The target was a histidine kinase from Methylomonas, or possibly a single domain of it. The site on it was largely helical, with greasy side chains bordered by charged ones and a short loop alongside.

Target sequence: MKTTKKRCKQLLRDIEGQAGELAMLTDGLSLLSELHTLARRVLELANTLTLQTEDLKKKHYLSALISSEALGELAEIADTDAASQLEDRLFAANADSPVASDRFFQELLEKIDARFARLTDAIQDLLHLAELDPDREDD

The starting design was a minibinder of 69 residues: NYNFSEEEVAFFASLFQFLRALAEERNGGDEEKTERELKELMTLYARVYFDDDDVDVDRLIRQIRRYLQ

Predicted structure:
């Protein structure tokens, strides 16, 4: 049986790993510079949350997590509007480039975008778990 | 154990050339560091593209280098 704290810590490690990989995938590709910036920021915020909470007991951990400004900023990044706008931007930028008409390059870009969606899903899962805190439900 | 199509090799050859230039820039032309970073990047992109952590990147790179000859 996994505790909510243990589940949140695992999600944070997953978020750090996914954000790190996404940052590497998008580094140096000017077309993906916005996605790179978001991935780097997610990595930084997840690390901040980990450091803020790593030694807290179970009953203090979730309160600290949900009250953190770093979690609030992660929630803003996980906004589906940002992901949707990125998809549209990538599609438009690729329309006039010889590389952009390459179906293999398009497939690669779709896979990178799916990695971002997976990252934002992990952030949403973390937010959901933090919101199930008994303190929140007593509100 | 991968058999890469000619179209796949051509695509990854283009990516390889781009990533090599990027790695050279990042490493100040240091040949050993450039080759190490290039392989790391090729591995990452190939794993993502094929959705397979066990993709044979060494074989892919050998086919790319043959293609570029």

Two stretches of the target made up the site. In one, Met24 and Leu25 sat on a helix that ran into the loop formed by Asp27, Gly28 and Leu29. The other supplied helical residues from Arg103 to Arg115, among them the hydrophobic Phe104, Phe105 and Leu108. Every structure and binding outcome here was computed, and nothing was measured.

On the binder's first helix, Glu7 formed a salt bridge with the target's Arg103 and, along with Glu8, lay against its Phe104. The binder's Phe11 nestled among the target's Phe104, Phe105 and Leu108. Farther along, the binder's Phe18 and Arg26 met the target's loop at Leu29 and Asp27, respectively. The binder's second helix presented Leu44, Tyr45, Val48 and Tyr49, which together spanned both stretches of the site. Each new design carried one mutation made on the best design so far, the incumbent.

The first design carried L41N, in the binder's second helix, and there was reason to expect that it made binding to the target weaker. Neither the original leucine nor the asparagine kept a consistent contact with the target, so the contacts did not explain the loss. Asparagine is a poorer helix former than leucine and much less hydrophobic, and it may have unsettled the helix just ahead of its interface residues. The starting design remained the incumbent.

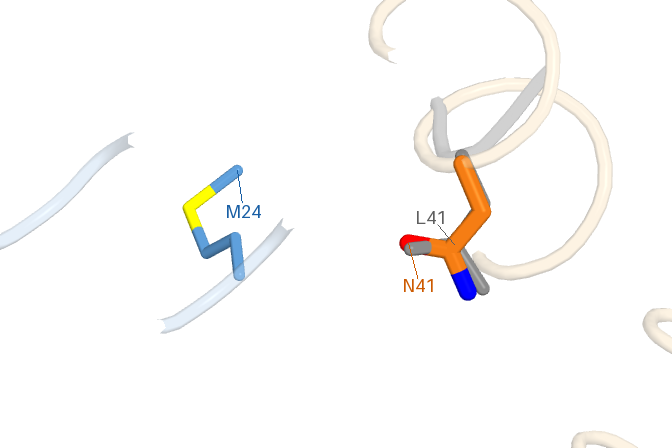
L41N is shown with the old side chain in gray, the new one in orange and the target's Met24 in blue. Dashes in these pictures mark polar contacts in a single prediction; the text follows the consensus of the predictions, so the two can differ.

With R26Q present in the first helix, the binder's hold on the target was predicted to loosen sharply. The binder's Arg26 had formed a salt bridge with the target's Asp27 and a hydrogen bond to that residue's backbone. With glutamine there, the binder could not be placed on the target with confidence. Glutamine can donate hydrogen bonds, but it is shorter and uncharged, so the loss of the charge pair was a plausible cause. The mutation was dropped.

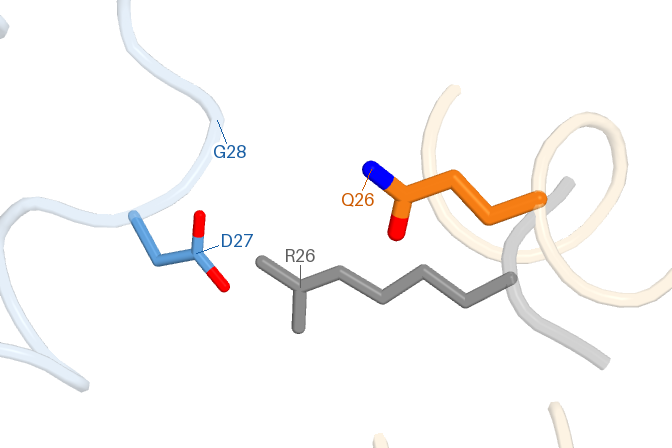
R26Q is shown with the target's Asp27 and Gly28.

Next came L15M, also in the first helix, and predicted affinity for the target worsened greatly. The binder's Leu15 had made no lasting contact with the target, while the methionine just grazed the target's Leu108. So small a change at the interface hardly accounted for the result. Perhaps the branched leucine supported the binder's own packing in a way that the more flexible methionine could not. Leucine stayed.

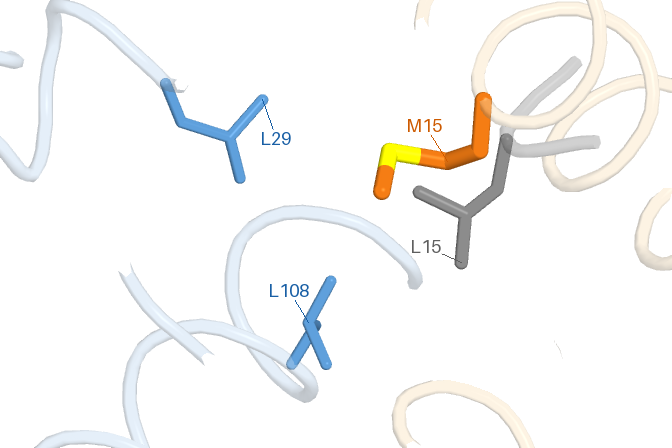
L15M is shown with Leu29 and Leu108 of the target.

The computed effect of R26L on affinity was severely detrimental. Where the binder's arginine had engaged both the side chain and the backbone of the target's Asp27, the leucine variant yielded no reliable bound arrangement. Leucine suits a helix, but its side chain offers an aspartate neither charge nor hydrogen bonds. A polar and a greasy replacement had now fared alike, suggesting that the position depended on arginine's charge and reach. The incumbent was unchanged.

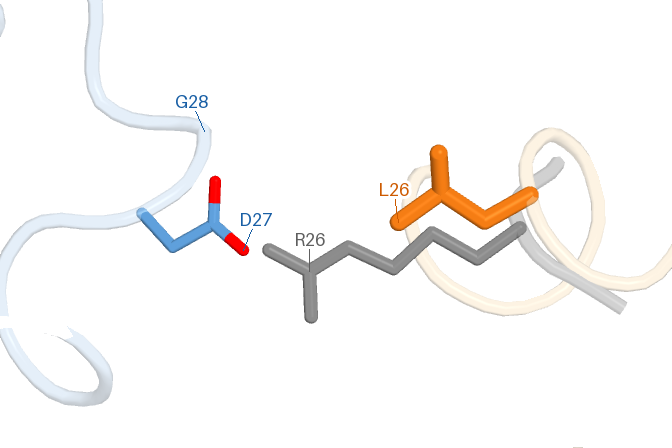
The R26L variant is laid onto the earlier design's pose, with the target's Asp27 and Gly28 drawn.

F50Y, in the second helix, was expected to strengthen the complex with the target. Neither ring made a persistent contact with the target, so the gain had no direct explanation at the interface. Tyrosine keeps the aromatic ring and adds a hydroxyl, which might have suited a partly exposed position or steadied the binder near its own Tyr49. This design became the incumbent, and Tyr50 was carried forward.

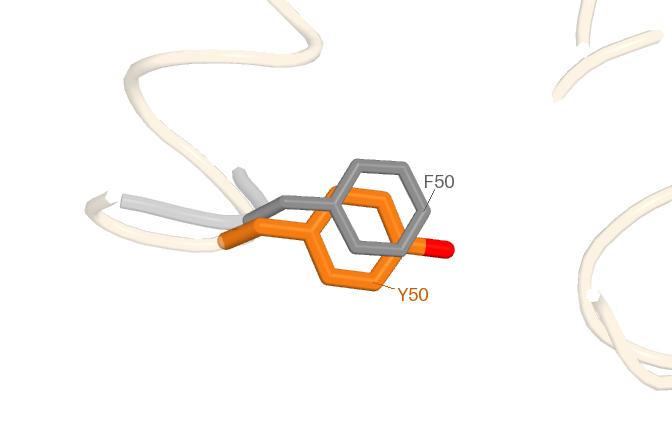
F50Y is shown with no target residue near enough to be drawn.

Against the new incumbent, L22H in the first helix likely lost on predicted binding. The binder's Leu22 had rested on the target's Gly28, and the histidine lay against both Gly28 and Asp27. Covering more of the loop was evidently not enough in this setting. One possibility is that the polar ring gave up some water without gaining a hydrogen bond to repay the cost. The incumbent kept its leucine.

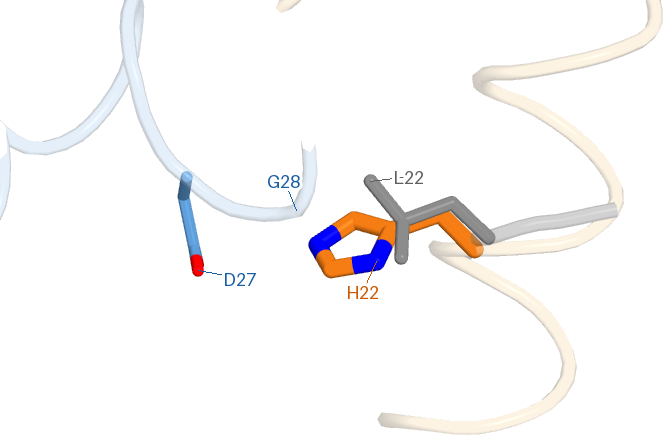
L22H is shown with the target's Asp27 and Gly28.

There was reason to expect that E8S, early in the first helix, made binding much weaker. The binder's Glu8 had leaned on the target's Phe104, and with serine no trustworthy placement of the binder emerged. Although we think of glutamate as a charge, its methylene groups can cover part of an aromatic ring, and it favors a helix. Serine is short and a weaker helix former, and either shortcoming could have mattered. Glutamate was retained.

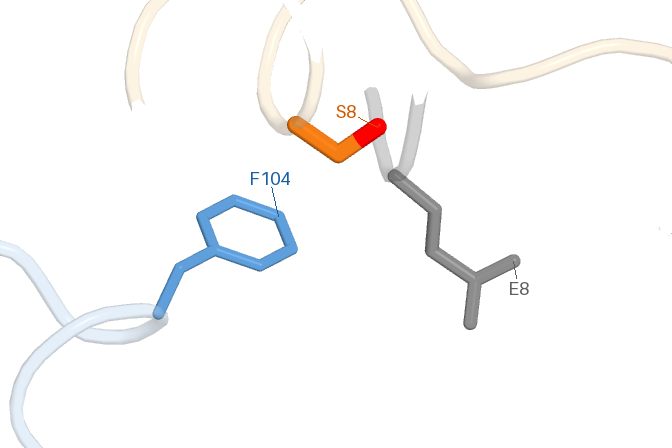
E8S is shown with the target's Phe104.

Once R47E was present in the second helix, the binder's modelled hold on the target loosened considerably. The binder's Arg47 had only brushed the target's Arg115, and the glutamate made no sustained contact. One might have expected an acid to be welcome near a target arginine, but no salt bridge appeared. The contacts left the loss unexplained, though reversing the charge may have upset interactions within the binder. The mutation was set aside.

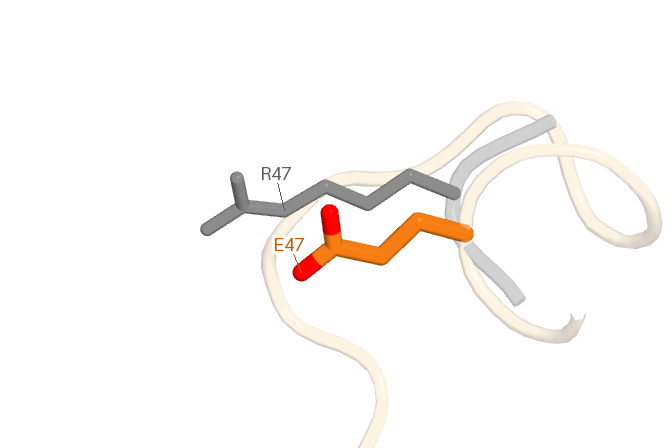
R47E is shown with no target residue close enough to appear.

The next design carried F11I, in the first helix, and its predicted affinity fell steeply. The binder's Phe11 had fitted against the target's Phe104, Phe105 and Leu108, whereas the isoleucine variant could not be positioned with any certainty. Isoleucine is hydrophobic too, but it is smaller and branches close to the backbone. This patch probably needed the reach and flat face of a ring, which can meet the target's own aromatic rings. Phenylalanine stayed.

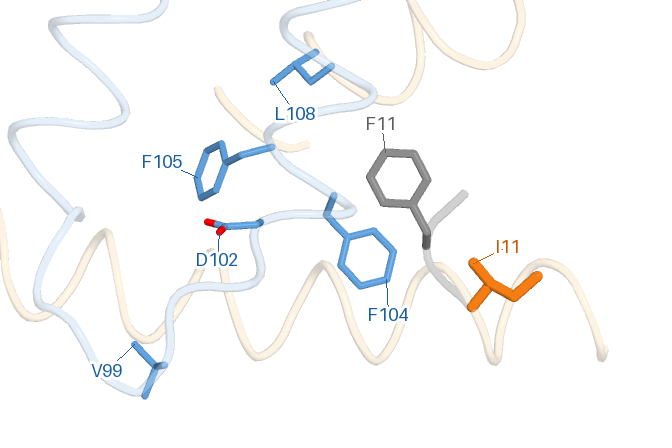
F11I is shown with the target's Val99, Asp102, Phe104, Phe105 and Leu108.

For L22F, the expected effect on affinity was detrimental. Like histidine before it, phenylalanine extended the leucine's contact with the target's Gly28 to include Asp27. Again, broader contact brought no benefit. A large nonpolar ring may have been a poor neighbor for the aspartate, screening it from water while offering no hydrogen bond. The F50Y design remained the incumbent.

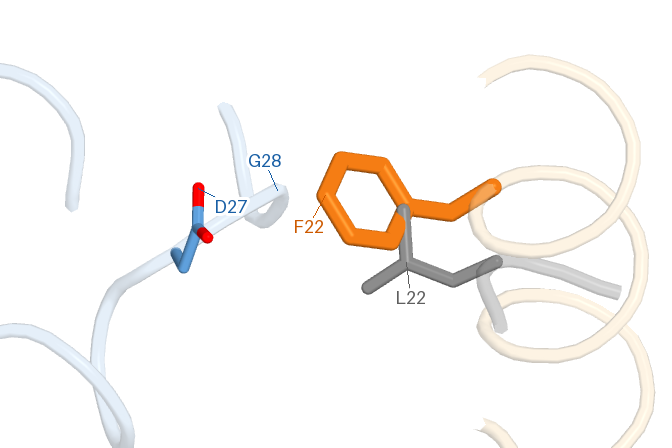
L22F is shown with Asp27 and Gly28 of the target.

L41R was predicted to strengthen the complex. In the incumbent, the binder's Leu41 made only glancing contact with the target's Met24. Arginine lay against both Met24 and Asp27 and hydrogen bonded to their backbones. Its long aliphatic stem can pack while its guanidinium group reaches carbonyl oxygens, which are often available where a helix gives way to a loop. That reach could explain why arginine helped where the short asparagine, also polar, had hurt. The new incumbent carried L41R together with F50Y.

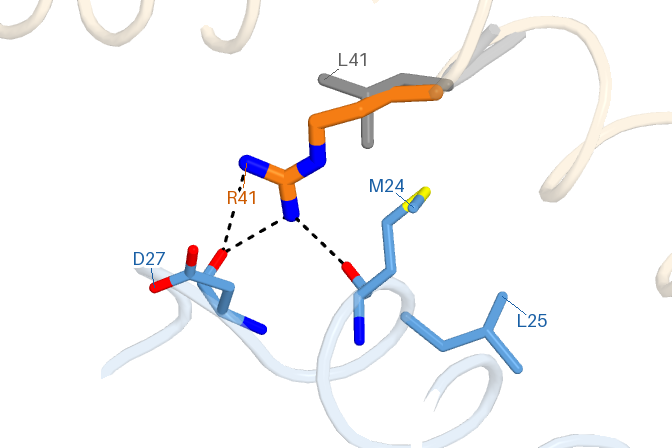
L41R is shown with the target's Met24, Leu25 and Asp27.

Set against this incumbent, F18M in the first helix roughly tied on predicted binding. The binder's Phe18 had covered the target's Gly28 and Leu29, while methionine held no regular contact there. The binder's Arg41 also stopped packing against the target's Met24. The contacts did not explain why these losses cost so little, though methionine may have preserved enough hydrophobic bulk to support the binder locally. With no gain, the incumbent kept Phe18.

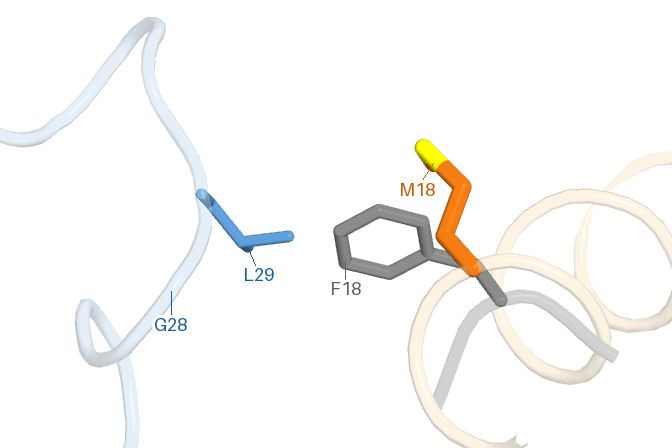
F18M is shown with the target's Gly28 and Leu29.

There were grounds to expect that L44F, in the second helix, made binding far weaker. Leucine and phenylalanine both sat against the target's Glu21, Met24 and Leu25, so a change of partners was not the explanation. I would suspect shape: a larger, rigid ring against the target's helix could have held the neighboring binder residues away from their best positions. Leu44 was kept.

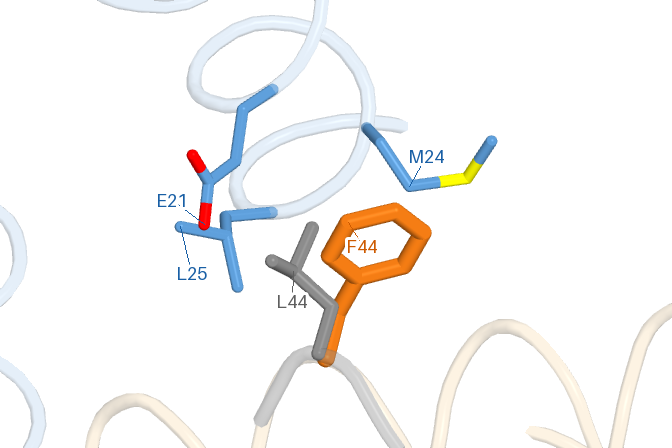
L44F is shown with the target's Glu21, Met24 and Leu25.

With L15E in place, the binder's hold was predicted to loosen drastically. The incumbent's Leu15 lightly touched the target's Leu108, and the glutamate variant had no dependable bound position. A charge beside that greasy surface, or within the binder's own packing, would be costly to bury. Since even methionine had fared badly, this position seemed to need leucine's shape as well as its hydrophobicity. The mutation was discarded.

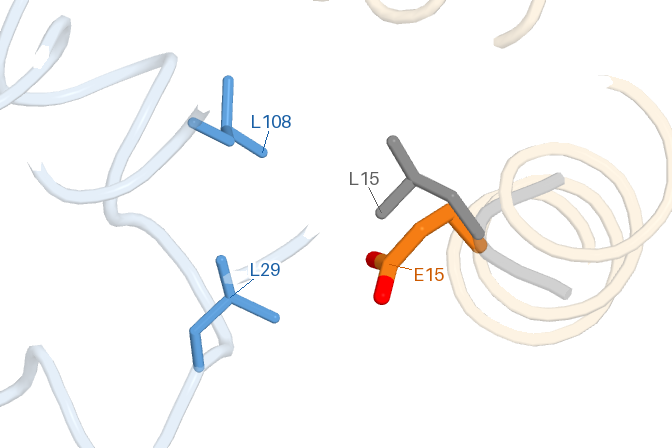
L15E is shown with the target's Leu29 and Leu108.

L22H then came up again, now on the design carrying L41R and F50Y, and predicted affinity improved. Here the binder's Leu22 only skimmed the target's Asp27 and Gly28, while histidine settled against both. These were the same partners it had when it lost, and the only sequence difference between those two designs was L41R. The binder's Arg41 also engaged the target's Asp27, so it may have positioned the loop to suit histidine, or left leucine with less to contribute. Whatever the mechanism, the mutation's value depended on its background. His22 joined the incumbent.

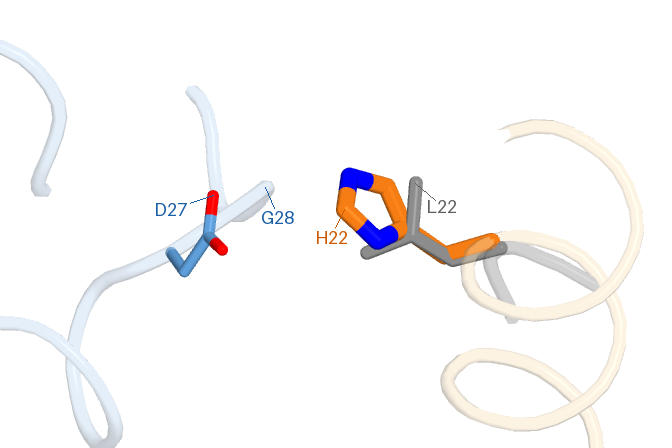
L22H is drawn with Asp27 and Gly28 of the target.

The modelled effect of F18Q on affinity was detrimental. The binder's Phe18 had lain across the target's Gly28 and Leu29, and glutamine kept only a faint touch on Leu29. The binder's Leu15 and Tyr45 gained packing against that target leucine, but apparently did not compensate. Methionine had been tolerated on the previous incumbent despite losing contact, so glutamine's polarity seemed a likelier cause than loss of the ring alone. The incumbent stood.

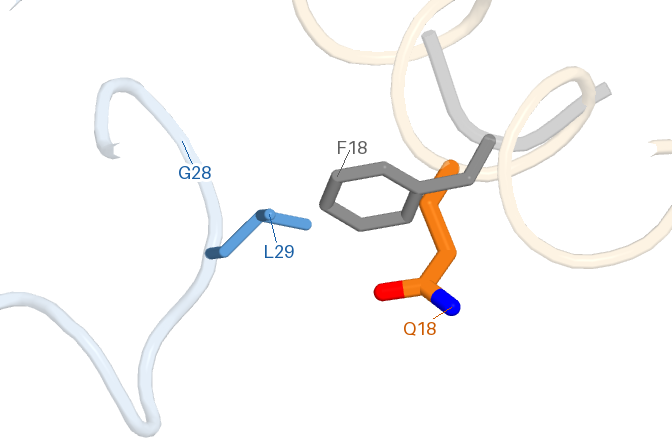
F18Q is shown with Gly28 and Leu29 of the target.

The best design overall combined L22H, L41R and F50Y. It was predicted to bind far better than the start, and its interface was modelled with confidence.

Final sequence: NYNFSEEEVAFFASLFQFLRAHAEERNGGDEEKTERELKERMTLYARVYYDDDDVDVDRLIRQIRRYLQ

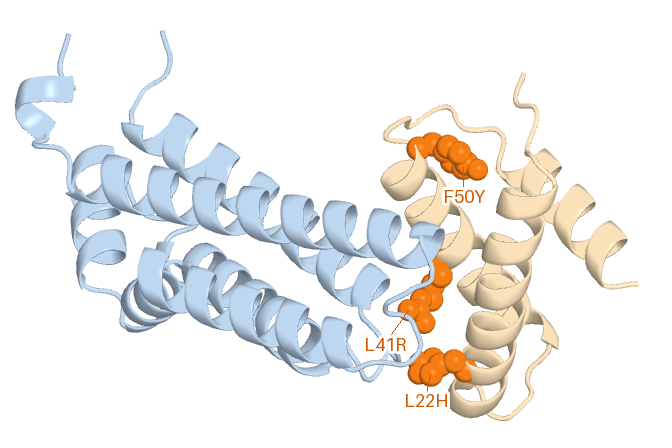
The whole final complex is shown with the target in pale blue, the binder in pale orange and the side chains that differ from the start as orange spheres.

Taken together, the predictions favored a binder that covered the target's hydrophobic surface and met its loop with polar side chains. Around the target's Phe104 and Leu108, that meant an aromatic ring at binder position 11 and a long side chain such as glutamate at 8. Against the target's Met24 and Leu25, it meant leucine at binder position 44. The binder's Glu7, Tyr45, Val48 and Tyr49 also carried the interface, though they were never varied. Around the target's Asp27, the predictions favored arginines at binder positions 26 and 41, with histidine at 22 only once Arg41 was present. Binder position 18 did best with a hydrophobic side chain, and tyrosine was preferred at 50 for reasons the contacts did not reveal.

The changes to avoid in the binder, on these predictions, were removing the charge at 26, shrinking 8 or 11, putting phenylalanine at 22 or 44, and placing a polar amide at 18 or 41. Its Leu15 and Arg47 were also best left alone, since replacing either carried a large predicted cost even though they scarcely met the target.